Scientist: The target is a toxin, or possibly one domain of it: MDEFEFDEAKSQANLDKHGINFVAAQGLWKDPCLLEIRAKSEGEPRFLLIGKIGEKHWSAVVTYREACIRLISVRRSRKKEIELYES

The starting antibody Fv is: VH: QVQLVQSGAEVKKPGSSVKVSCKASGYNVYDYFISWVRQAPGQGLEYLGIILADMGLANYNEKFKGRVTITADKSTSTAYMELSSLRSEDTAVYYCARTGLDSSNGGKYSEVWGQGTMVTVSS VL: DVVMTQSPLSLPVTLGQPASISCRSSQSFVKSNGEILLYWFQQRPGQSPRRLIYKVSNRFSGVPDRFSGSGSGTDFTLKISRVEAEDVGVYYCMQRYGNERTFGQGTKLEIK

Structure prediction before any mutation:
């Protein structure tokens, strides 16, 4: 959980599309209630992380590389993801 | 009222696996959060995990992450919990439940529990 | 390891009297906005558990208003203002943190 990596162009695209870049999204790892779910994927394991930054719920897709968390995408959490987080 | 009906009691040997079923009528468990907890005799509750199969969401208690698998079958409206590498300490009543807040319905809580399944692990 | 410690473990109460159950967490998991995902459960004799309280003080639907929860940091309390016969059972606190949910050991409420 110590280090993050990501593609800077993807981070900017995420800001344009979803209103958050991957630097700001690192705030999710400050949430002591952050959920990690093995996402449905073919091949390389991906994980869905559901948490809060301030009062907003965000869902991040990541993969893990040795000592790094690779951010793939971040968006506002869907209704059912919020329900899981708050359950 | 809709009920969750669990499979019957099981007696298992150490090192084997058990798969407990949890079937709903009146709705499909595939579309709802189904959680699993257990209770060893004379002891408290212990969380195992939760699934929403529709969206491929599952979360497991870290203590059991390598041994527990929670699934659901849409065609039979049945959720399953499988626990592998059984030990005598896994002897417990296992419960399934549909629980949680439904934000689309004003956050109203909906809760249905199965009757429990006794799993005994003995040599 | 995180431990949830309940007190008392056994609570005999006279019908109509108040009851109070304490729960202490060995670690604090307070969010930056002050929220704590702490729950109370009830298990009546021979029955499946049910949830009573979420986020320290909020009652689940169908839970009578004689049940109330309070607390902050690591110290939490469930109160029953006037115990009724149907309140007999075991009460558990549970805290969610990360991927984990940890229950207290339970408090058995009995009518004297």
């Amino acid at each position: 959980m110590d280090e993050f990596e990501f593609d800077e162009a993807k981070s900017q695209a995420n800001l344009d599309k979803h209103g958050i870049n991957f630097v700001a999204a690192q705030g999710l790892w400050k949430d002591p209630c952050l959920l990690e779910i093995r996402a449905k994927s073919e091949g390389e394991p991906r994980f869905l992380l559901i948490g809060k930054i301030g009062e907003k719920h965000w869902s991040a897709v990541v993969t893990y590389r040795e000592a790094c968390i690779r951010l793939i995408s971040v968006r506002r959490s869907r209704k059912k993801e919020i329900e899981l987080y708050e359950s | 009222q809709v009920q969750l009906v669990q499979s019957g009691a099981e007696v298992k040997k150490p090192g084997s696996s058990v798969k407990v079923s949890c079937k709903a009528s009146g709705y499909n468990v595939y579309d709802y959060f189904i959680s699993w907890v257990r209770q060893a005799p004379g002891q408290g509750l212990e969380y195992l995990g939760i699934i929403l199969a529709d969206m491929g969401l599952a979360n497991y208690n870290e203590k059991f992450k390598g041994r527990v698998t929670i699934t659901a079958d849409k065609s039979t409206s049945t959720a399953y919990m499988e626990l592998s590498s059984l030990r005598s300490e896994d002897t417990a009543v296992y419960y399934c439940a549909r629980t949680g807040l439904d934000s689309s319905n004003g956050g109203k809580y909906s809760e249905v529990w199965g009757q429990g399944t006794m799993v005994t692990v003995s040599s | 390891d995180v431990v949830m410690t309940q007190s008392p473990l056994s609570l005999p109460v006279t019908l109509g009297q108040p009851a109070s159950i304490s729960c202490r967490s060995s670690q604090s998991f307070v969010k930056s906005n002050g929220e704590i995902l702490l729950y109370w459960f009830q298990q009546r004799p021979g029955q499946s558990p049910r949830r009573l309280i979420y986020k320290v003080s909020n009652r689940f639907s169908g839970v009578p208003d004689r049940f109330s929860g309070s607390g902050s940091g690591t110290d939490f309390t469930l109160k029953i203002s006037r115990v009724e016969a149907e309140d007999v059972g075991v009460y558990y606190c549970m805290q969610r943190y990360g991927n984990e949910r940890t229950f207290g050991q339970g408090t058995k409420l009995e009518i004297k």

Where do they meet?

Colleague: The heavy chain lies mainly against the target's helix at K79 to E86, especially K80, E83 and L84. The light chain covers the target's P32 to E36, K52, E55 and terminal Y85 to S87. Numbering is sequential along each chain, not by an antibody scheme. None of these antibodies has been made or assayed; structures and binding effects alike are predictions.

Scientist: With the starting design as the template, what does heavy-chain M55Y do?

Colleague: Predicted binding is about the same, so the template stays. In CDR-H2, methionine rests against the target's K80, whereas tyrosine only grazes the target's E81. The ring seems to offer no advantage.

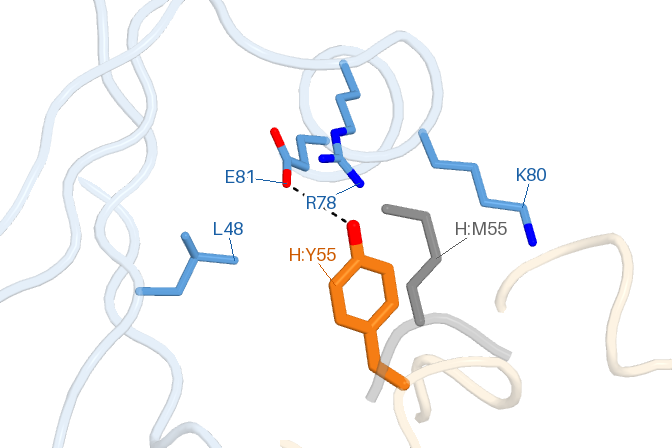
Heavy-chain M55Y, with the old side chain gray, the new one orange, and target L48, R78, K80 and E81 blue. Here and below, any dashes link polar atoms that lie close in one sampled model; the text goes by what most predictions agree on, which may be fewer bonds.

Scientist: What about light-chain G98L with N99Y?

Colleague: The pair weakens predicted binding and is dropped. In the template, these CDR-L3 residues hydrogen-bond to the target's backbone, G98 at P32 and N99 at E36. The candidate cannot be placed reliably, so its contacts are unknown. Bulkier residues might disturb that close approach.

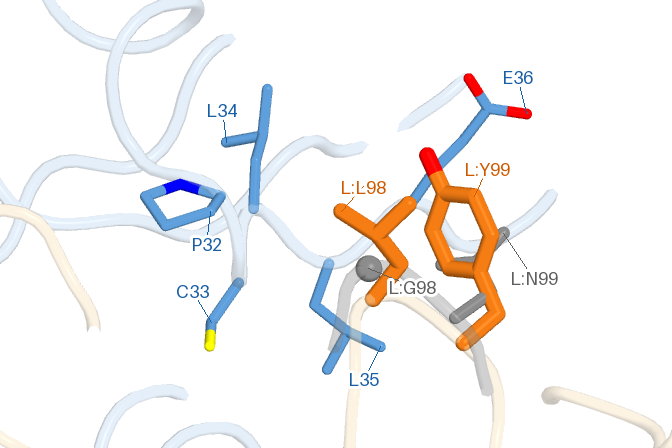
Light-chain G98L and N99Y beside target P32 to E36.

Scientist: And heavy-chain L52D?

Colleague: Predicted binding hardly moves, and leucine stays. Its packing against the target's K80 becomes a salt bridge, but heavy-chain M55 loses that lysine and heavy-chain L57 loses the target's L84. The gains and losses in CDR-H2 may cancel.

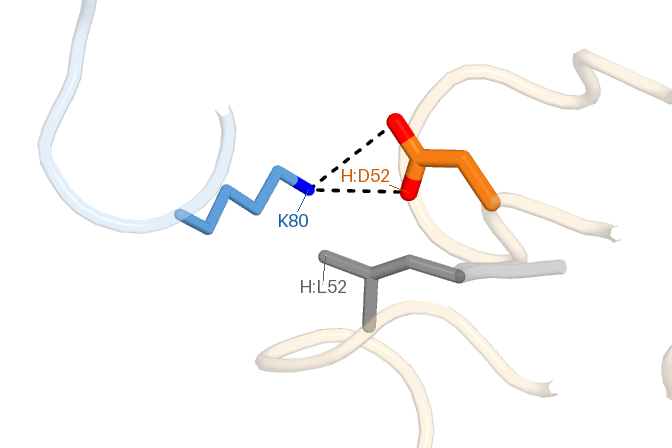
Heavy-chain L52D beside target K80.

Scientist: What happens with heavy-chain G100V, in CDR-H3?

Colleague: Predicted binding is far stronger, and this candidate becomes the template. Neither residue has a steady contact with the target, so the effect looks indirect. Heavy-chain Y109 gains a hydrogen bond to the target's E86, and light-chain L37 and K55 gain packing against its Y85 and E86, though hydrogen bonds to its S87 are lost. Valine allows fewer backbone shapes than glycine and may steady the loop.

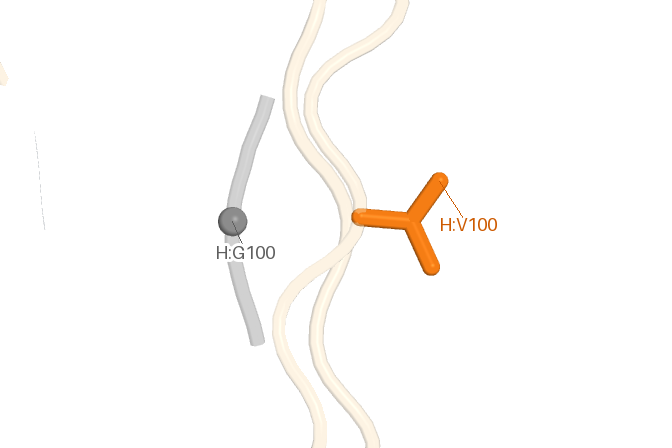
Heavy-chain G100V, with the old binder laid onto the new pose.

Scientist: How does heavy-chain Y109N fare in that loop?

Colleague: It gives weaker predicted binding, so tyrosine stays. Tyrosine both packs against and hydrogen-bonds to the target's E86, while asparagine, probably too short, holds no lasting contact. Heavy-chain F33 and L101 also lose their packing against the target's E83.

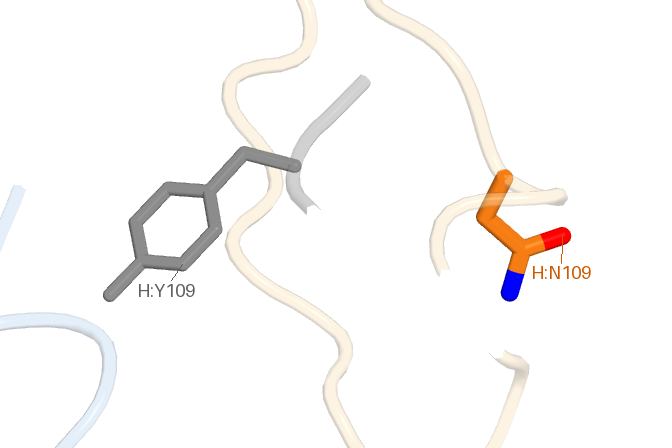
Heavy-chain Y109N, with the old binder overlaid on the new pose.

Scientist: What does light-chain N99D do?

Colleague: Binding is predicted to be weaker, and the template is unchanged. Both residues hydrogen-bond to the backbone of the target's E36, but aspartate brings a negative charge close to that glutamate. Repulsion is the likely cost.

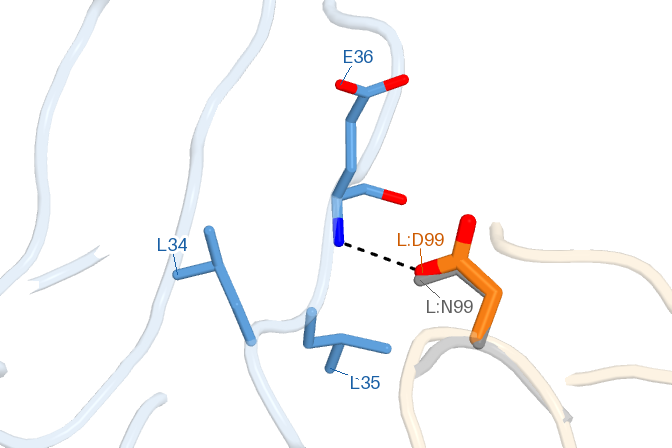
Light-chain N99D beside target L34, L35 and E36.

Scientist: And heavy-chain F33V together with light-chain N33D?

Colleague: Predicted binding is stronger, and both join the template. In CDR-H1, valine keeps phenylalanine's packing against the target's E83 and L84 but releases its K80, which gains a salt bridge with heavy-chain D54. Heavy-chain L101 adds a backbone hydrogen bond to the target's K79. In CDR-L1, aspartate only brushes the target's K52, as asparagine does, along with its G54. Neither substitution can be credited alone.

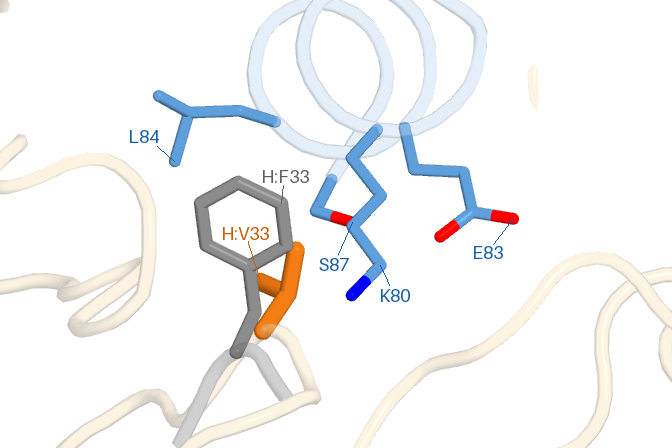
Heavy-chain F33V among target K80, E83, L84 and S87.

Scientist: What comes of heavy-chain D31E with light-chain R101I?

Colleague: Much weaker predicted binding, so neither is kept. Heavy-chain D31 has a backbone hydrogen bond to the target's K80, which glutamate scarcely reaches. Light-chain R101 hydrogen-bonds to the backbone of the target's S87, something isoleucine's side chain cannot do. Either loss could matter.

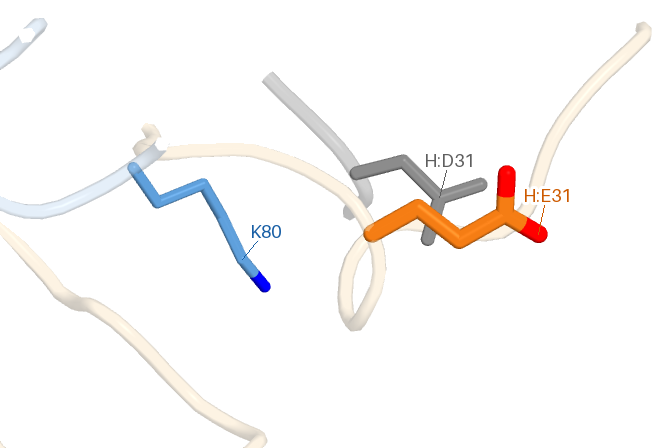
Heavy-chain D31E beside target K80.

Scientist: How about light-chain Y97A?

Colleague: It leaves predicted binding essentially level, and the template stands. This CDR-L3 tyrosine lies against the target's P32, while alanine barely meets it, suggesting that the ring's contact contributes little.

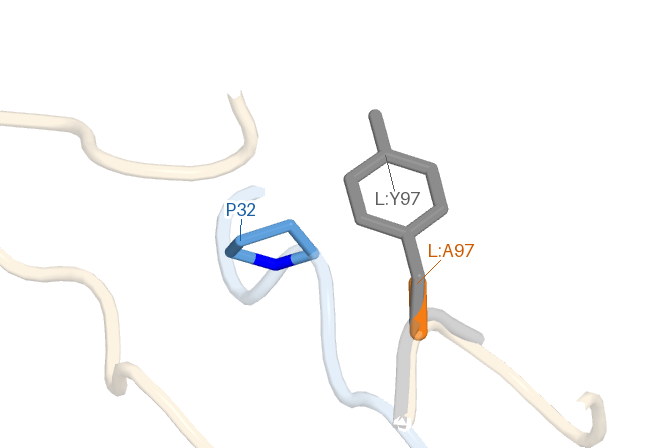
Light-chain Y97A beside target P32.

Scientist: And heavy-chain L52Y with Y109H?

Colleague: Together they weaken predicted binding and are set aside. Tyrosine at heavy-chain 52 packs against the target's K80 just as leucine does. Histidine at 109, however, loses the hold on the target's E83 and E86. That fits the Y109N result, but heavy-chain D31 and D54 also lose their bonds to the target's K80, so the blame may be shared.

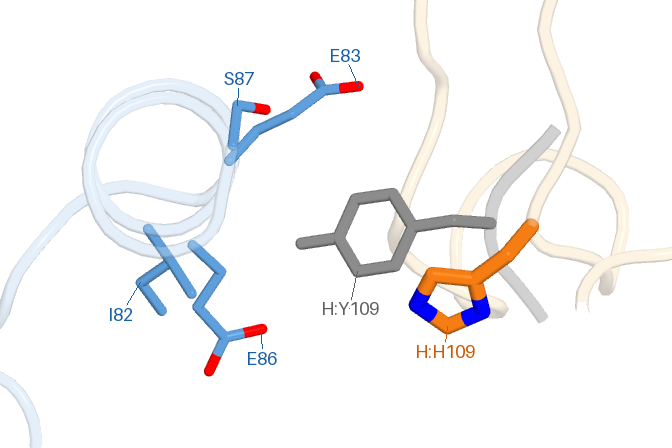
Heavy-chain Y109H near target I82, E83, E86 and S87.

Scientist: What does heavy-chain A58D change?

Colleague: Predicted binding is much the same, so alanine remains. Either residue only skims the target's I37, and this CDR-H2 side chain appears peripheral.

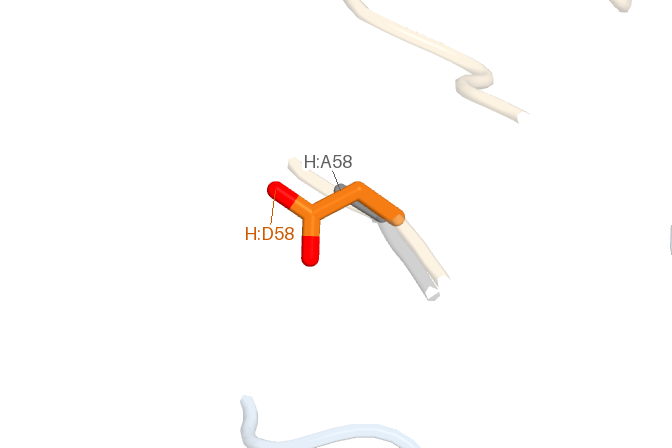
Close-up of heavy-chain A58D.

Scientist: What about light-chain R96F?

Colleague: Predicted binding is far weaker, and arginine stays. From CDR-L3, it hydrogen-bonds to the backbone of the target's C33 and Y85, bridging two segments distant in sequence, and packs against its C33 and L35. Phenylalanine lies against the target's E86 and S87 instead. Its ring cannot donate those hydrogen bonds, which probably explains the drop.

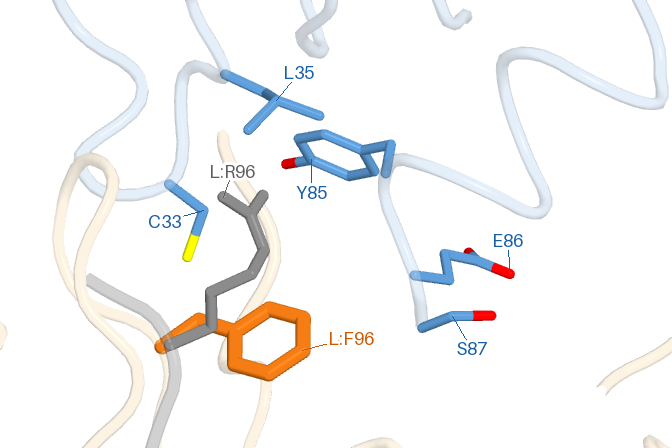
Light-chain R96F among target C33, L35, Y85, E86 and S87.

Scientist: How do light-chain E35H and N99F fare together?

Colleague: This candidate's predicted binding is much weaker, so the template holds. Glutamate in CDR-L1 forms a salt bridge with the target's K52, while histidine finds no steady partner. Phenylalanine at 99 trades the hydrogen bond to the target's E36 backbone for packing against its L35 and I37. The new hydrophobic contact apparently fails to repay the polar losses, though the two effects cannot be separated.

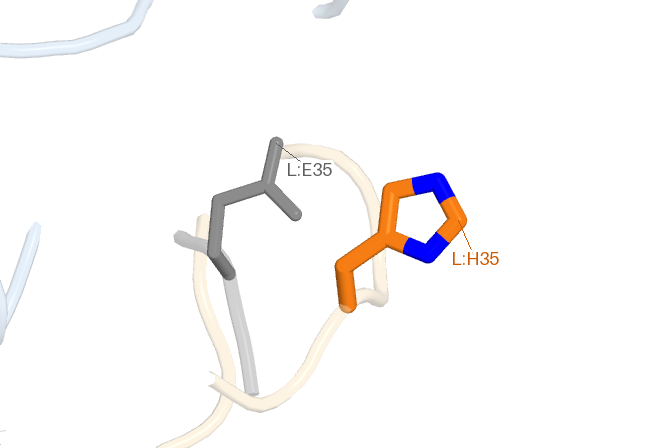
Light-chain E35H, with the old binder laid onto the new pose.

Scientist: What does heavy-chain Y109N do on the current template?

Colleague: Here it makes predicted binding far weaker, and tyrosine is retained. The ring now lies against the target's E83 as well as E86, still hydrogen-bonding to the latter, and asparagine keeps none of this. Heavy-chain L101 also loses its backbone hydrogen bonds to the target's K79 and E83, so tyrosine may help seat CDR-H3 on the helix.

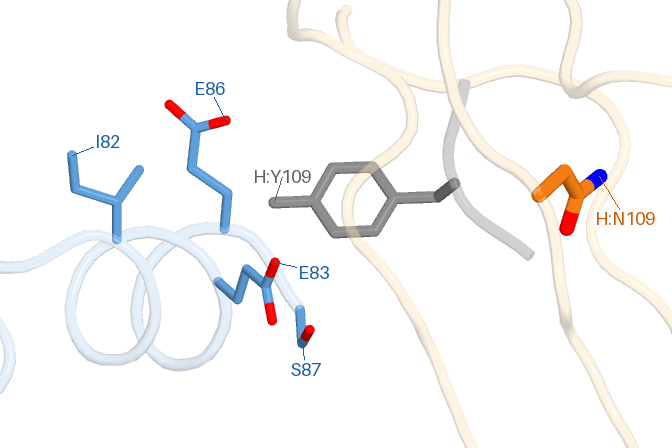
Heavy-chain Y109N near target I82, E83, E86 and S87.

Scientist: And heavy-chain S103D?

Colleague: There is no real change in predicted binding, so it is not carried forward. Serine has no stable target contact, whereas aspartate forms a salt bridge with the target's K79. The cost of taking water away from both charges may offset their attraction.

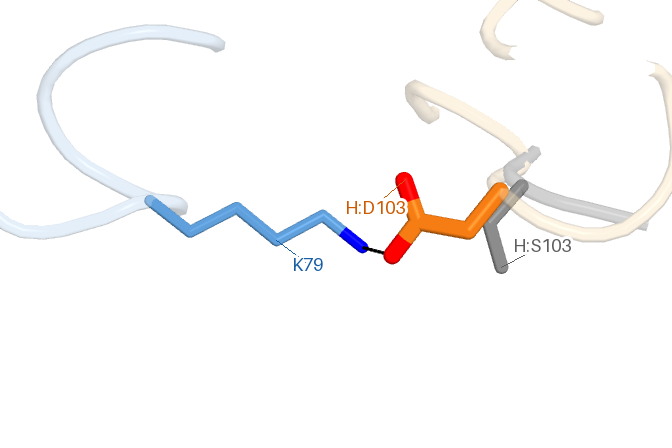
Heavy-chain S103D beside target K79.

Scientist: What about heavy-chain L101A with light-chain L37I?

Colleague: Predicted binding is weaker, and both leucines stay. Alanine keeps the contacts with the target's E83 but loses the backbone hydrogen bond to its K79. Isoleucine still packs against the target's C33 and Y85. Heavy-chain Y109 also loses its packing against the target's E83, suggesting a looser fit that either substitution could cause.

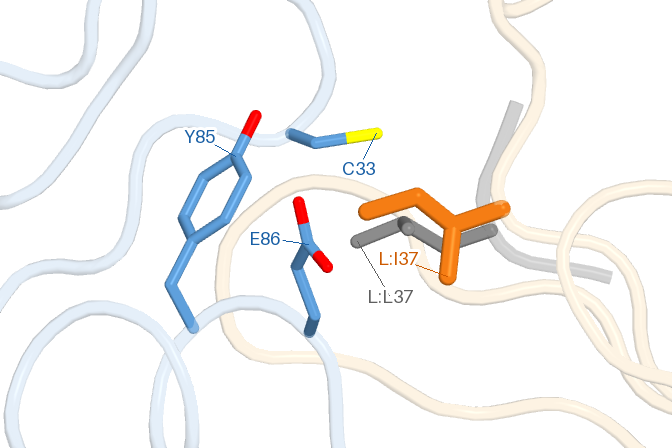
Light-chain L37I beside target C33, Y85 and E86.

Scientist: And light-chain K31T?

Colleague: It strengthens predicted binding and enters the template. Lysine has no steady target contact in the preceding template, while threonine nestles against the target's C33 and K52. Nearby, light-chain S32 gains a hydrogen bond to the target's G54 backbone, and light-chain D33 a salt bridge with its K52. A short, neutral residue may let CDR-L1 settle beside that positive charge.

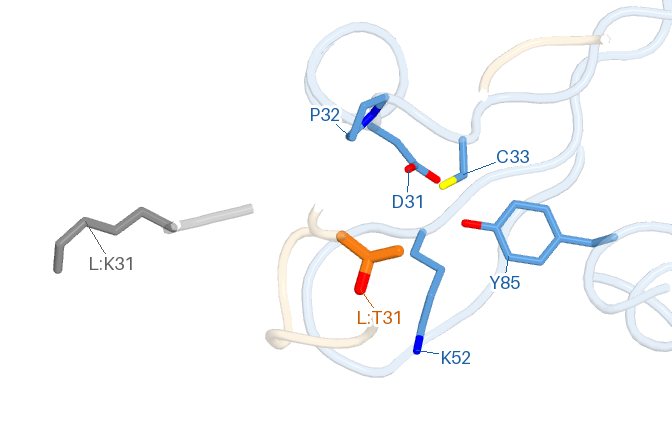
Light-chain K31T near target D31, P32, C33, K52 and Y85, with the old binder laid onto the new pose.

Scientist: Which candidate ranks highest overall?

Colleague: The one carrying heavy-chain F33V and G100V with light-chain K31T and N33D. Its predicted binding is far stronger than the starting design's, and its interface is modelled with confidence.

Its sequence is: VH: QVQLVQSGAEVKKPGSSVKVSCKASGYNVYDYVISWVRQAPGQGLEYLGIILADMGLANYNEKFKGRVTITADKSTSTAYMELSSLRSEDTAVYYCARTVLDSSNGGKYSEVWGQGTMVTVSS VL: DVVMTQSPLSLPVTLGQPASISCRSSQSFVTSDGEILLYWFQQRPGQSPRRLIYKVSNRFSGVPDRFSGSGSGTDFTLKISRVEAEDVGVYYCMQRYGNERTFGQGTKLEIK

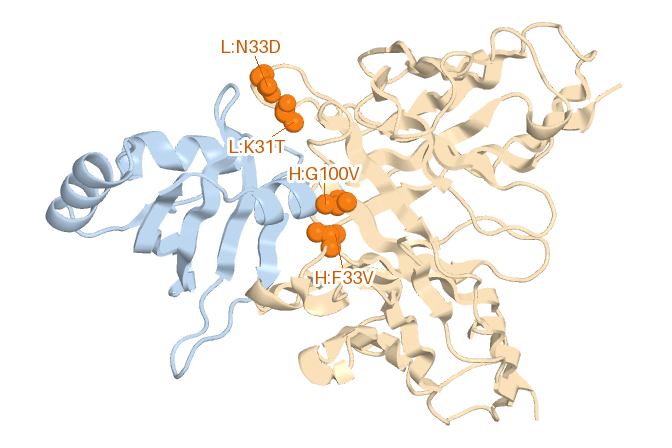
The whole final complex, with the target pale blue, the binder pale orange, and side chains that differ from the start as orange spheres.

Scientist: So what does this target want from a binder?

Colleague: Along the target's helix, the predictions favor tyrosine at heavy-chain 109, reaching the target's E83 and E86, and valine over glycine at heavy-chain 100, probably for loop support. Hydrophobic heavy-chain V33, I50 and L57 surround the target's L84, while heavy-chain D31, L52 and D54 engage its K80.

On the light chain, they favor hydrogen bonds to the target's backbone, from arginine at 96 and neutral asparagine at 99. Around the target's K52, they favor a small, uncharged residue at light-chain 31, with acidic light-chain 33 and 35 supplying salt bridges.

They argue against smaller residues at heavy-chain 109, a hydrophobic ring at light-chain 96, and negative charge beside the target's E36. A new salt bridge from heavy-chain 52 or 103 leaves predicted binding about level, so an added contact is not in itself a gain.